Engineer: Which surface does this nanobody cover? Its target is a redoxin domain-containing protein from unclassified Actinomycetota.

Target sequence: MGSTFGVGRQAPTFTLPATDGGTVSLSDYRGDWLPVLVFFVADDPRTLARLTAFSAAAEALWGLRGQLVGVAVAEPEDLRRVEESSGGLSFPLLSDADGRVSRSYSAFGGPGSEATPLAVVVDRSGKIVWSGRDDQATPMAVIAAFRDVVR

Starting nanobody: QVQLVESGGGLVQAGDSLRLSCAASGRTFRIVAVAWFRQAPGKEREFVAAIGWSSGKTYYADSVRGRFTISKDNAKNTVNLRMNSLKSEDTAIYYCAARTRFGLNGYNSEGGYTYWGQGTQVTVSS

This is the structural model for those sequences.
């Protein structure tokens, strides 16, 4: 049992290194902001386009009080290469090098425990209020979810 | 790697208008938003206004809404703050600040801004 993930449940907590040398904890978002966790596979050929699409949507989400954070099973230096390849991202990437956080969010969807695309919206109290996988782990789907979260 | 230089401060009378400018140089392609903050004597620094670098969306503190206008001149990489109907309460050092990410801090939190100018003094006499 590696995960207690589910809409309506408390989001698994974490403290992870960011590519800029600092750390980010889920508890840093308490209050007025809704964390938007974007789990991705660092070496997937589709990752750059997906992260670039999220980067382009970051200001719109921020205006809705959504705070984008990317998470992948990768070392910080691998994630810095992803950032460089994108020309820079407008949201931080976090290194889940041992995969523990990704497993707690059930971000593995295929054989061999590989991380899969997942987006998760967490509310002000730390509860998961929406998640989407694969085709639903997109900026459009997340923005649509924000319109429903206030309900 | 981003440098910000404020200009346009000075002494004015209550009711006057004043225009502050913030010139950005260096790696300006990384900027996602610019804000003005101010600090009056004996007070904590407070948010005034912000503008999205690409979008041009604007945000204002309630105390200045309707009187101040923030704008960006894309050709000059400058952000301007036009201050109308100035009051003695607007007396402060005004700081320009830039951020390179949309993250944990809102547009009104100084902790979200990485690069800061040196400040320009605005004094409003009655």
């Amino acid at each position: 049992m590696g995960s207690t993930f589910g809409v309506g449940r408390q989001a698994p907590t974490f403290t992870l290194p960011a590519t800029d040398g600092g750390t980010v904890s889920l508890s840093d978002y308490r209050g007025d902001w809704l964390p938007v966790l974007v789990f991705f596979v660092a070496d997937d050929p589709r990752t750059l386009a997906r992260l670039t699409a999220f980067s382009a949507a970051a200001e719109a989400l921020w205006g809705l009080r959504g705070q984008l954070v990317g998470v992948a099973v990768a070392e910080p230096e691998d994630l810095r290469r992803v950032e460089e390849s994108s020309g820079g991202l407008s949201f931080p990437l976090l290194s889940d090098a041992d995969g523990r956080v990704s497993r707690s969010y059930s971000a593995f969807g295929g054989p061999g425990s590989e991380a899969t695309p997942l987006a998760v919206v967490v509310d002000r109290s730390g509860k998961i209020v929406w998640s989407g996988r694969d085709d639903q782990a997109t900026p459009m789907a997340v923005i649509a979810a924000f319109r429903d979260v206030v309900r | 790697q981003v440098q910000l230089v404020e200009s346009g401060g000075g002494l004015v009378q209550a009711g006057d208008s004043l225009r502050l400018s913030c010139a950005a140089s260096g790696r300006t392609f990384r900027i996602v938003a610019v804000a003005w903050f101010r600090q009056a004597p004996g007070k904590e620094r407070e948010f005034v206004a912000a503008i999205g670098w690409s979008s041009g969306k604007t945000y204002y503190a309630d105390s200045v809404r309707g009187r101040f206008t923030i704008s960006k001149d894309n050709a000059k990489n400058t952000v301007n703050l036009r201050m109308n109907s100035l009051k003695s309460e607007d007396t402060a050092i005004y700081y320009c600040a830039a951020r390179t990410r949309f993250g944990l801090n809102g547009y009104n939190s100084e902790g979200g801004y990485t690069y800061w100018g040196q400040g320009t003094q605005v004094t409003v006499s009655s």

Analyst: It covers a helical patch bearing the target's Ala58, Glu59 and Trp62, and extends to Asp28, Tyr29, Gln67, Glu83 and Ser90. That surface mixes aromatic rings with acidic side chains, and the binder meets it mostly through CDR3. All structures and outcomes here are computed from models of the interface, not measured. Numbering is sequential along each chain, with no antibody scheme.

Engineer: What does swapping the binder's Phe102 to Trp do?

Analyst: Phe102, in CDR3, rests against the target's Ala58, Glu59 and Trp62, and its backbone hydrogen-bonds to that of Ser90. With Trp, predicted binding is essentially unchanged. The new residue keeps those contacts, and the binder's Gly103 gains a backbone hydrogen bond to Trp62. The site seems to accept a larger aromatic without rewarding it, so the baseline, the best design so far, keeps Phe.

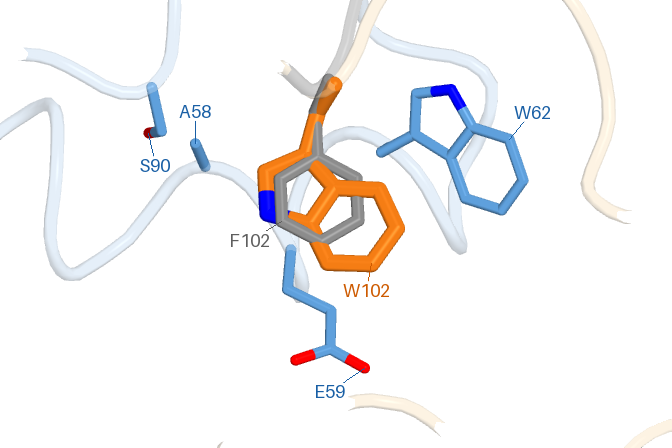
Phe102 to Trp, with the old side chain gray, the new one orange, and target residues Ala58, Glu59, Trp62 and Ser90 blue. Here and below, any dashes link polar atoms that lie close in one sampled model; the discussion ignores those that don't recur across predictions.

Engineer: And its neighbor, Gly103 to Arg?

Analyst: The glycine's backbone hydrogen-bonds to the target's Gln67. Predicted affinity decreases for this mutant, and Gly stays. No reliable pose emerges, so it is only an inference that such a long, charged side chain is hard to fit here.

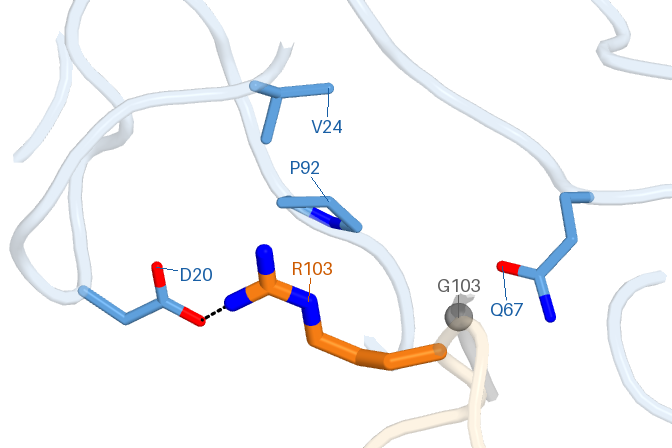
Gly103 to Arg, with target residues Asp20, Val24, Gln67 and Pro92.

Engineer: Over in CDR2, what about Gly52 to Thr?

Analyst: Gly52 only grazes the target's Glu59. The swap leaves predicted binding about where it was. Thr lies against Glu59 and hydrogen-bonds to it, but perhaps that merely repays the cost of taking water from both polar groups. It is not carried forward.

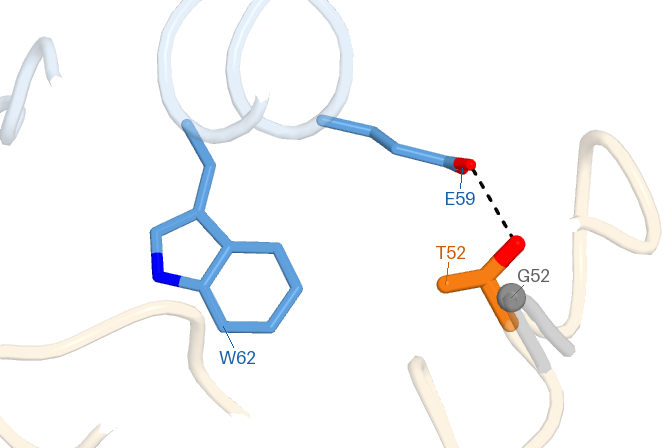
Gly52 to Thr, with target residues Glu59 and Trp62.

Engineer: How does the binder's Arg99 to Tyr fare?

Analyst: Arg99, in CDR3, leans on the target's Trp62. By the model, the mutant is less likely to bind, so Arg remains. Its placement is uncertain, but arginine can lay a flat, positive group against an aromatic ring, and Tyr may be a poor substitute for that.

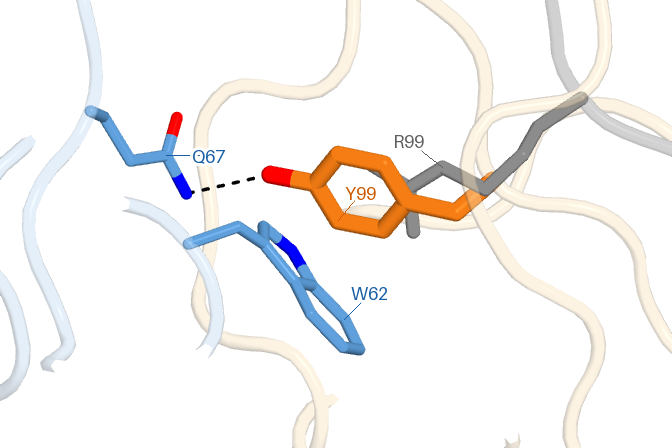
Arg99 to Tyr, with target residues Trp62 and Gln67.

Engineer: Suppose the swap is Gly103 to Pro.

Analyst: Again the original contact is a backbone hydrogen bond to the target's Gln67. Predicted binding is reduced, and the baseline stands. The model settles on no clear arrangement. Proline lacks a backbone NH and restricts the loop's shape, either of which could matter where the contact runs through the backbone.

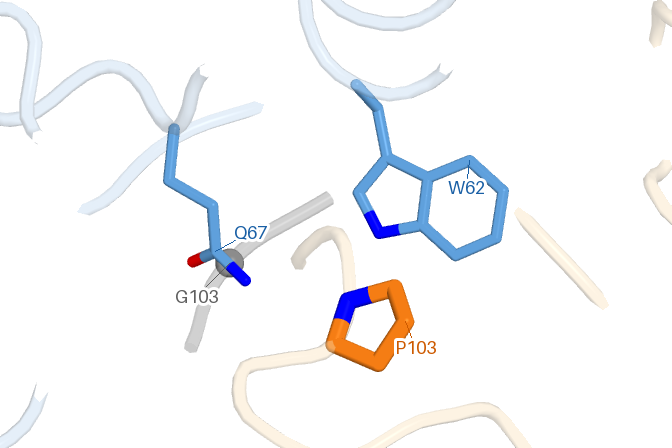
Gly103 to Pro, with target residues Trp62 and Gln67.

Engineer: What happens with Phe102 to Met?

Analyst: This replaces the ring lying on the target's Ala58, Glu59 and Trp62. Predicted affinity decreases, so Phe is retained. The new contacts can't be read with confidence. Met is hydrophobic too, which suggests that a flat, rigid shape counts here as well.

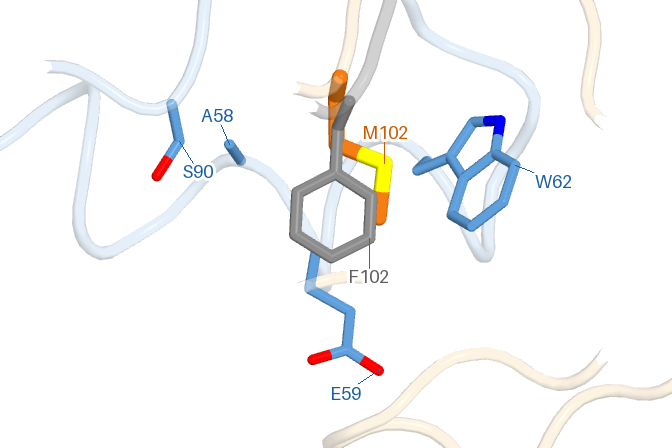
Phe102 to Met, with target residues Ala58, Glu59, Trp62 and Ser90.

Engineer: And Lys57 to Tyr, in CDR2?

Analyst: Lys57 has only a glancing contact with the target's Glu59. The model makes this mutant less likely to bind, and it is dropped. There is no dependable pose, and so faint a contact explains little, though losing a positive charge near Glu59 might contribute.

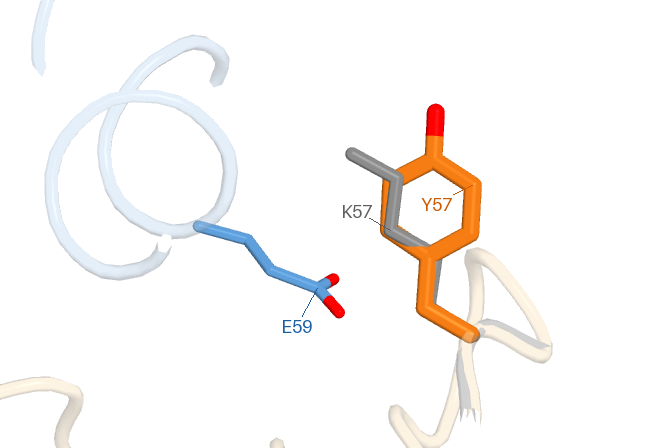
Lys57 to Tyr, laid onto the earlier design's pose, with target residue Glu59.

Engineer: Back in CDR3, what comes of Leu104 to Ala?

Analyst: Leu104 sits against the target's Asp28 and Tyr29, with a backbone hydrogen bond to Gln67. With Ala, predicted binding is reduced, so Leu stays. The complex is poorly defined, but a methyl group is probably too short to cover that patch.

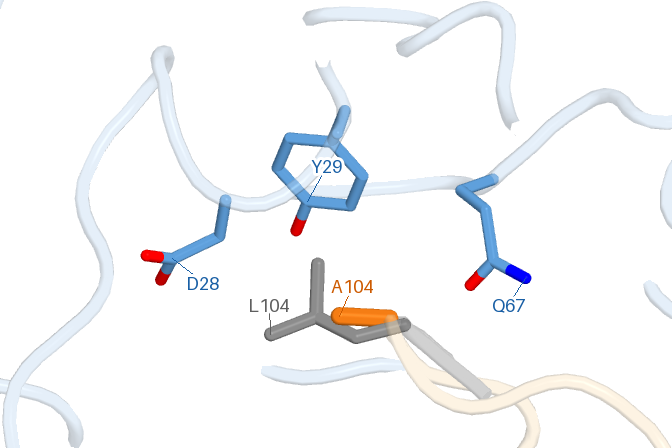
Leu104 to Ala, with target residues Asp28, Tyr29 and Gln67.

Engineer: What about Gly103 to Thr?

Analyst: The glycine still offers its backbone hydrogen bond to the target's Gln67. Predicted binding is improved, and this mutant becomes the baseline. Thr103's backbone bonds to the target's Trp62 instead, the binder's Phe102 takes up a backbone bond to Gln67, and its Leu104 gains contact with the target's Trp33. A small branched residue may settle the loop into a better fit, without arginine's length or proline's backbone constraints.

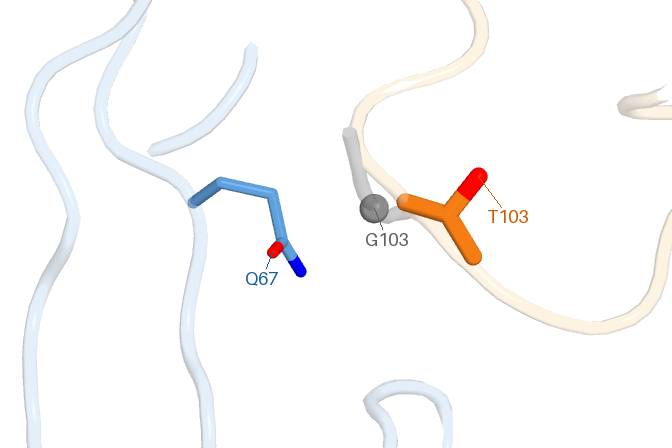
Gly103 to Thr, with target residue Gln67.

Engineer: On that baseline, how does Phe102 to Asn do?

Analyst: Phe102 now combines its packing against the target's Ala58, Glu59 and Trp62 with backbone bonds to Gln67 and Ser90. Predicted affinity decreases sharply, and the swap is discarded. No trustworthy pose results. A small polar amide presumably cannot replace the ring's broad nonpolar face.

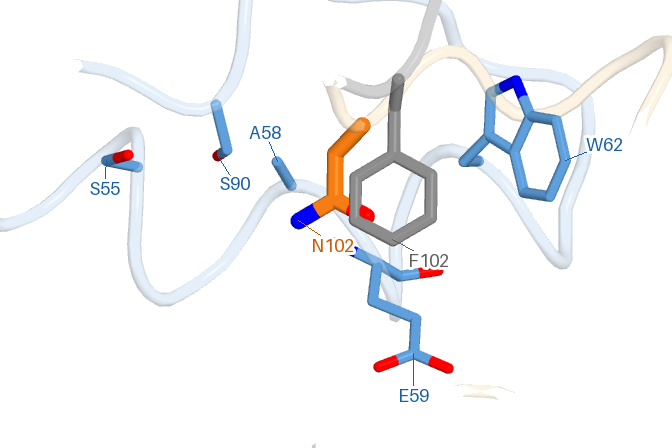
Phe102 to Asn, laid onto the earlier design's pose, with target residues Ser55, Ala58, Glu59, Trp62 and Ser90.

Engineer: And Arg99 to Leu?

Analyst: Arg99's partner is the target's Trp62. This mutant is far less likely to bind, by the model, so Arg is kept. Its contacts are uncertain. Since neither Tyr nor Leu stands in for Arg, its charge or reach seems more useful than hydrophobic bulk.

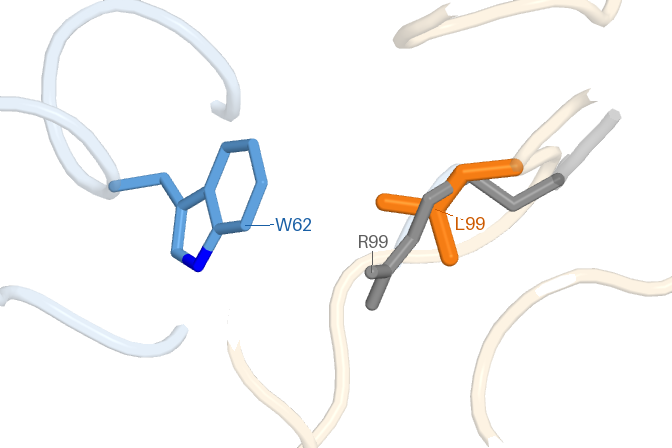
Arg99 to Leu, with target residue Trp62.

Engineer: What does Arg27 to His do in CDR1?

Analyst: Arg27 has no consistent contact with the target. Predicted affinity holds about level. His finds no lasting partner either, which probably explains the indifference, and the baseline keeps Arg.

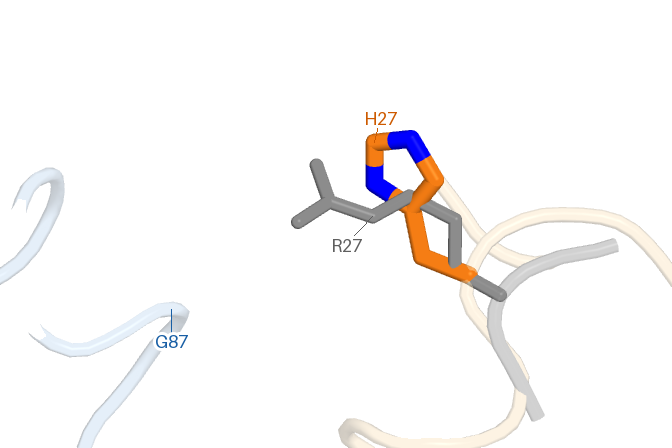
Arg27 to His, with target residue Gly87.

Engineer: How about Leu104 to Arg?

Analyst: In this baseline, Leu104 touches the target's Asp28, Tyr29 and Trp33, and its backbone hydrogen-bonds to Trp33. Predicted affinity increases, so Arg104 joins Thr103 in the baseline. Arg keeps the same partners, so the contacts alone don't explain the gain. Plausibly its long chain supplies packing that Ala cannot, while its charge suits an acid beside aromatic rings.

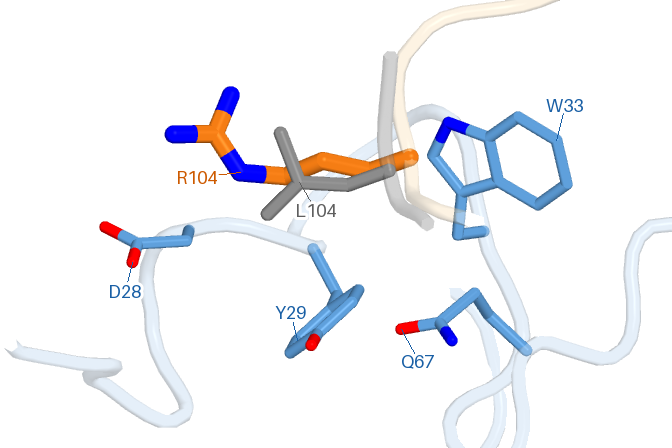
Leu104 to Arg, with target residues Asp28, Tyr29, Trp33 and Gln67.

Engineer: With those in place, what comes of Phe102 to Leu?

Analyst: Phe102 here nestles against the target's Ala58, Glu59, Trp62 and Ser90, with backbone bonds to Gln67 and Ser90. Predicted binding is greatly reduced, and Phe stays. Leu preserves everything except the packing against Ser90, a small difference for so large a drop. Taken with Trp, Met and Asn, it suggests that an aromatic face fills this site best.

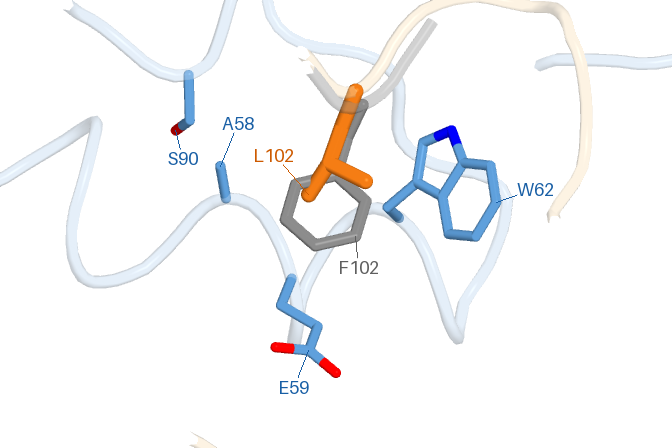
Phe102 to Leu, with target residues Ala58, Glu59, Trp62 and Ser90.

Engineer: And Gly52 to Met?

Analyst: Gly52 just brushes the target's Glu59. By the model, the mutant is more likely to bind, and the swap is carried forward. Met lies against both Glu59 and Trp62. Its longer, flexible side chain reaches a ring that Thr does not, a likely source of the gain, although those two swaps start from different baselines.

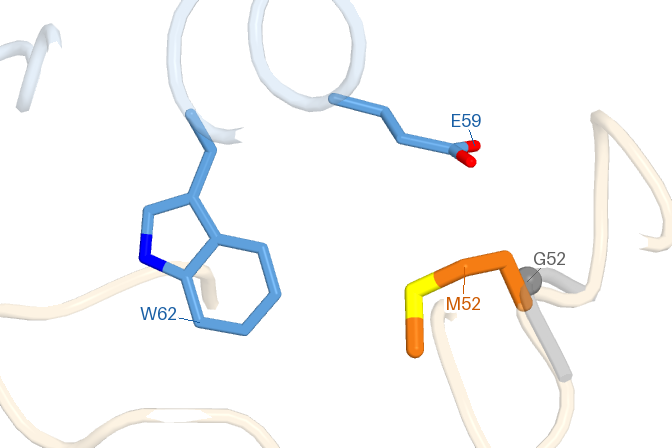
Gly52 to Met, with target residues Glu59 and Trp62.

Engineer: Which design comes out best overall?

Analyst: The one combining Gly52 to Met, Gly103 to Thr and Leu104 to Arg: QVQLVESGGGLVQAGDSLRLSCAASGRTFRIVAVAWFRQAPGKEREFVAAIMWSSGKTYYADSVRGRFTISKDNAKNTVNLRMNSLKSEDTAIYYCAARTRFTRNGYNSEGGYTYWGQGTQVTVSS

Its predicted binding is greatly improved over the start, and its interface is modelled with confidence. In this complex, the binder's Arg104 also forms a salt bridge with the target's Asp28.

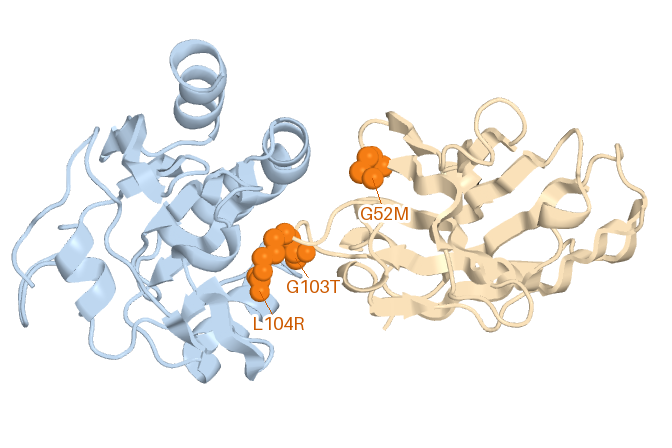
The whole final complex, with the target pale blue, the binder pale orange, and the side chains that differ from the start as orange spheres.

Engineer: So what does this target want from a binder?

Analyst: The predictions favor surrounding the target's Trp62 with an aromatic at binder position 102, where Phe suffices, Arg at 99, and a long nonpolar side chain like Met at 52. They favor Thr at 103, where the loop bonds through its backbone, and Arg at 104, facing the target's Asp28, Tyr29 and Trp33. The binder's Ser55 hydrogen-bonds to Glu59, its Arg101 forms a salt bridge with Glu83, and its Tyr107 rests on Trp62, though no swap tests those three.

On the binder, the predictions argue against Met, Leu or Asn at 102, Tyr or Leu at 99, Arg or Pro at 103, Ala at 104, and Tyr in place of Lys57. Overall, they favor close packing on the target's aromatic rings, with positive charge near its acids.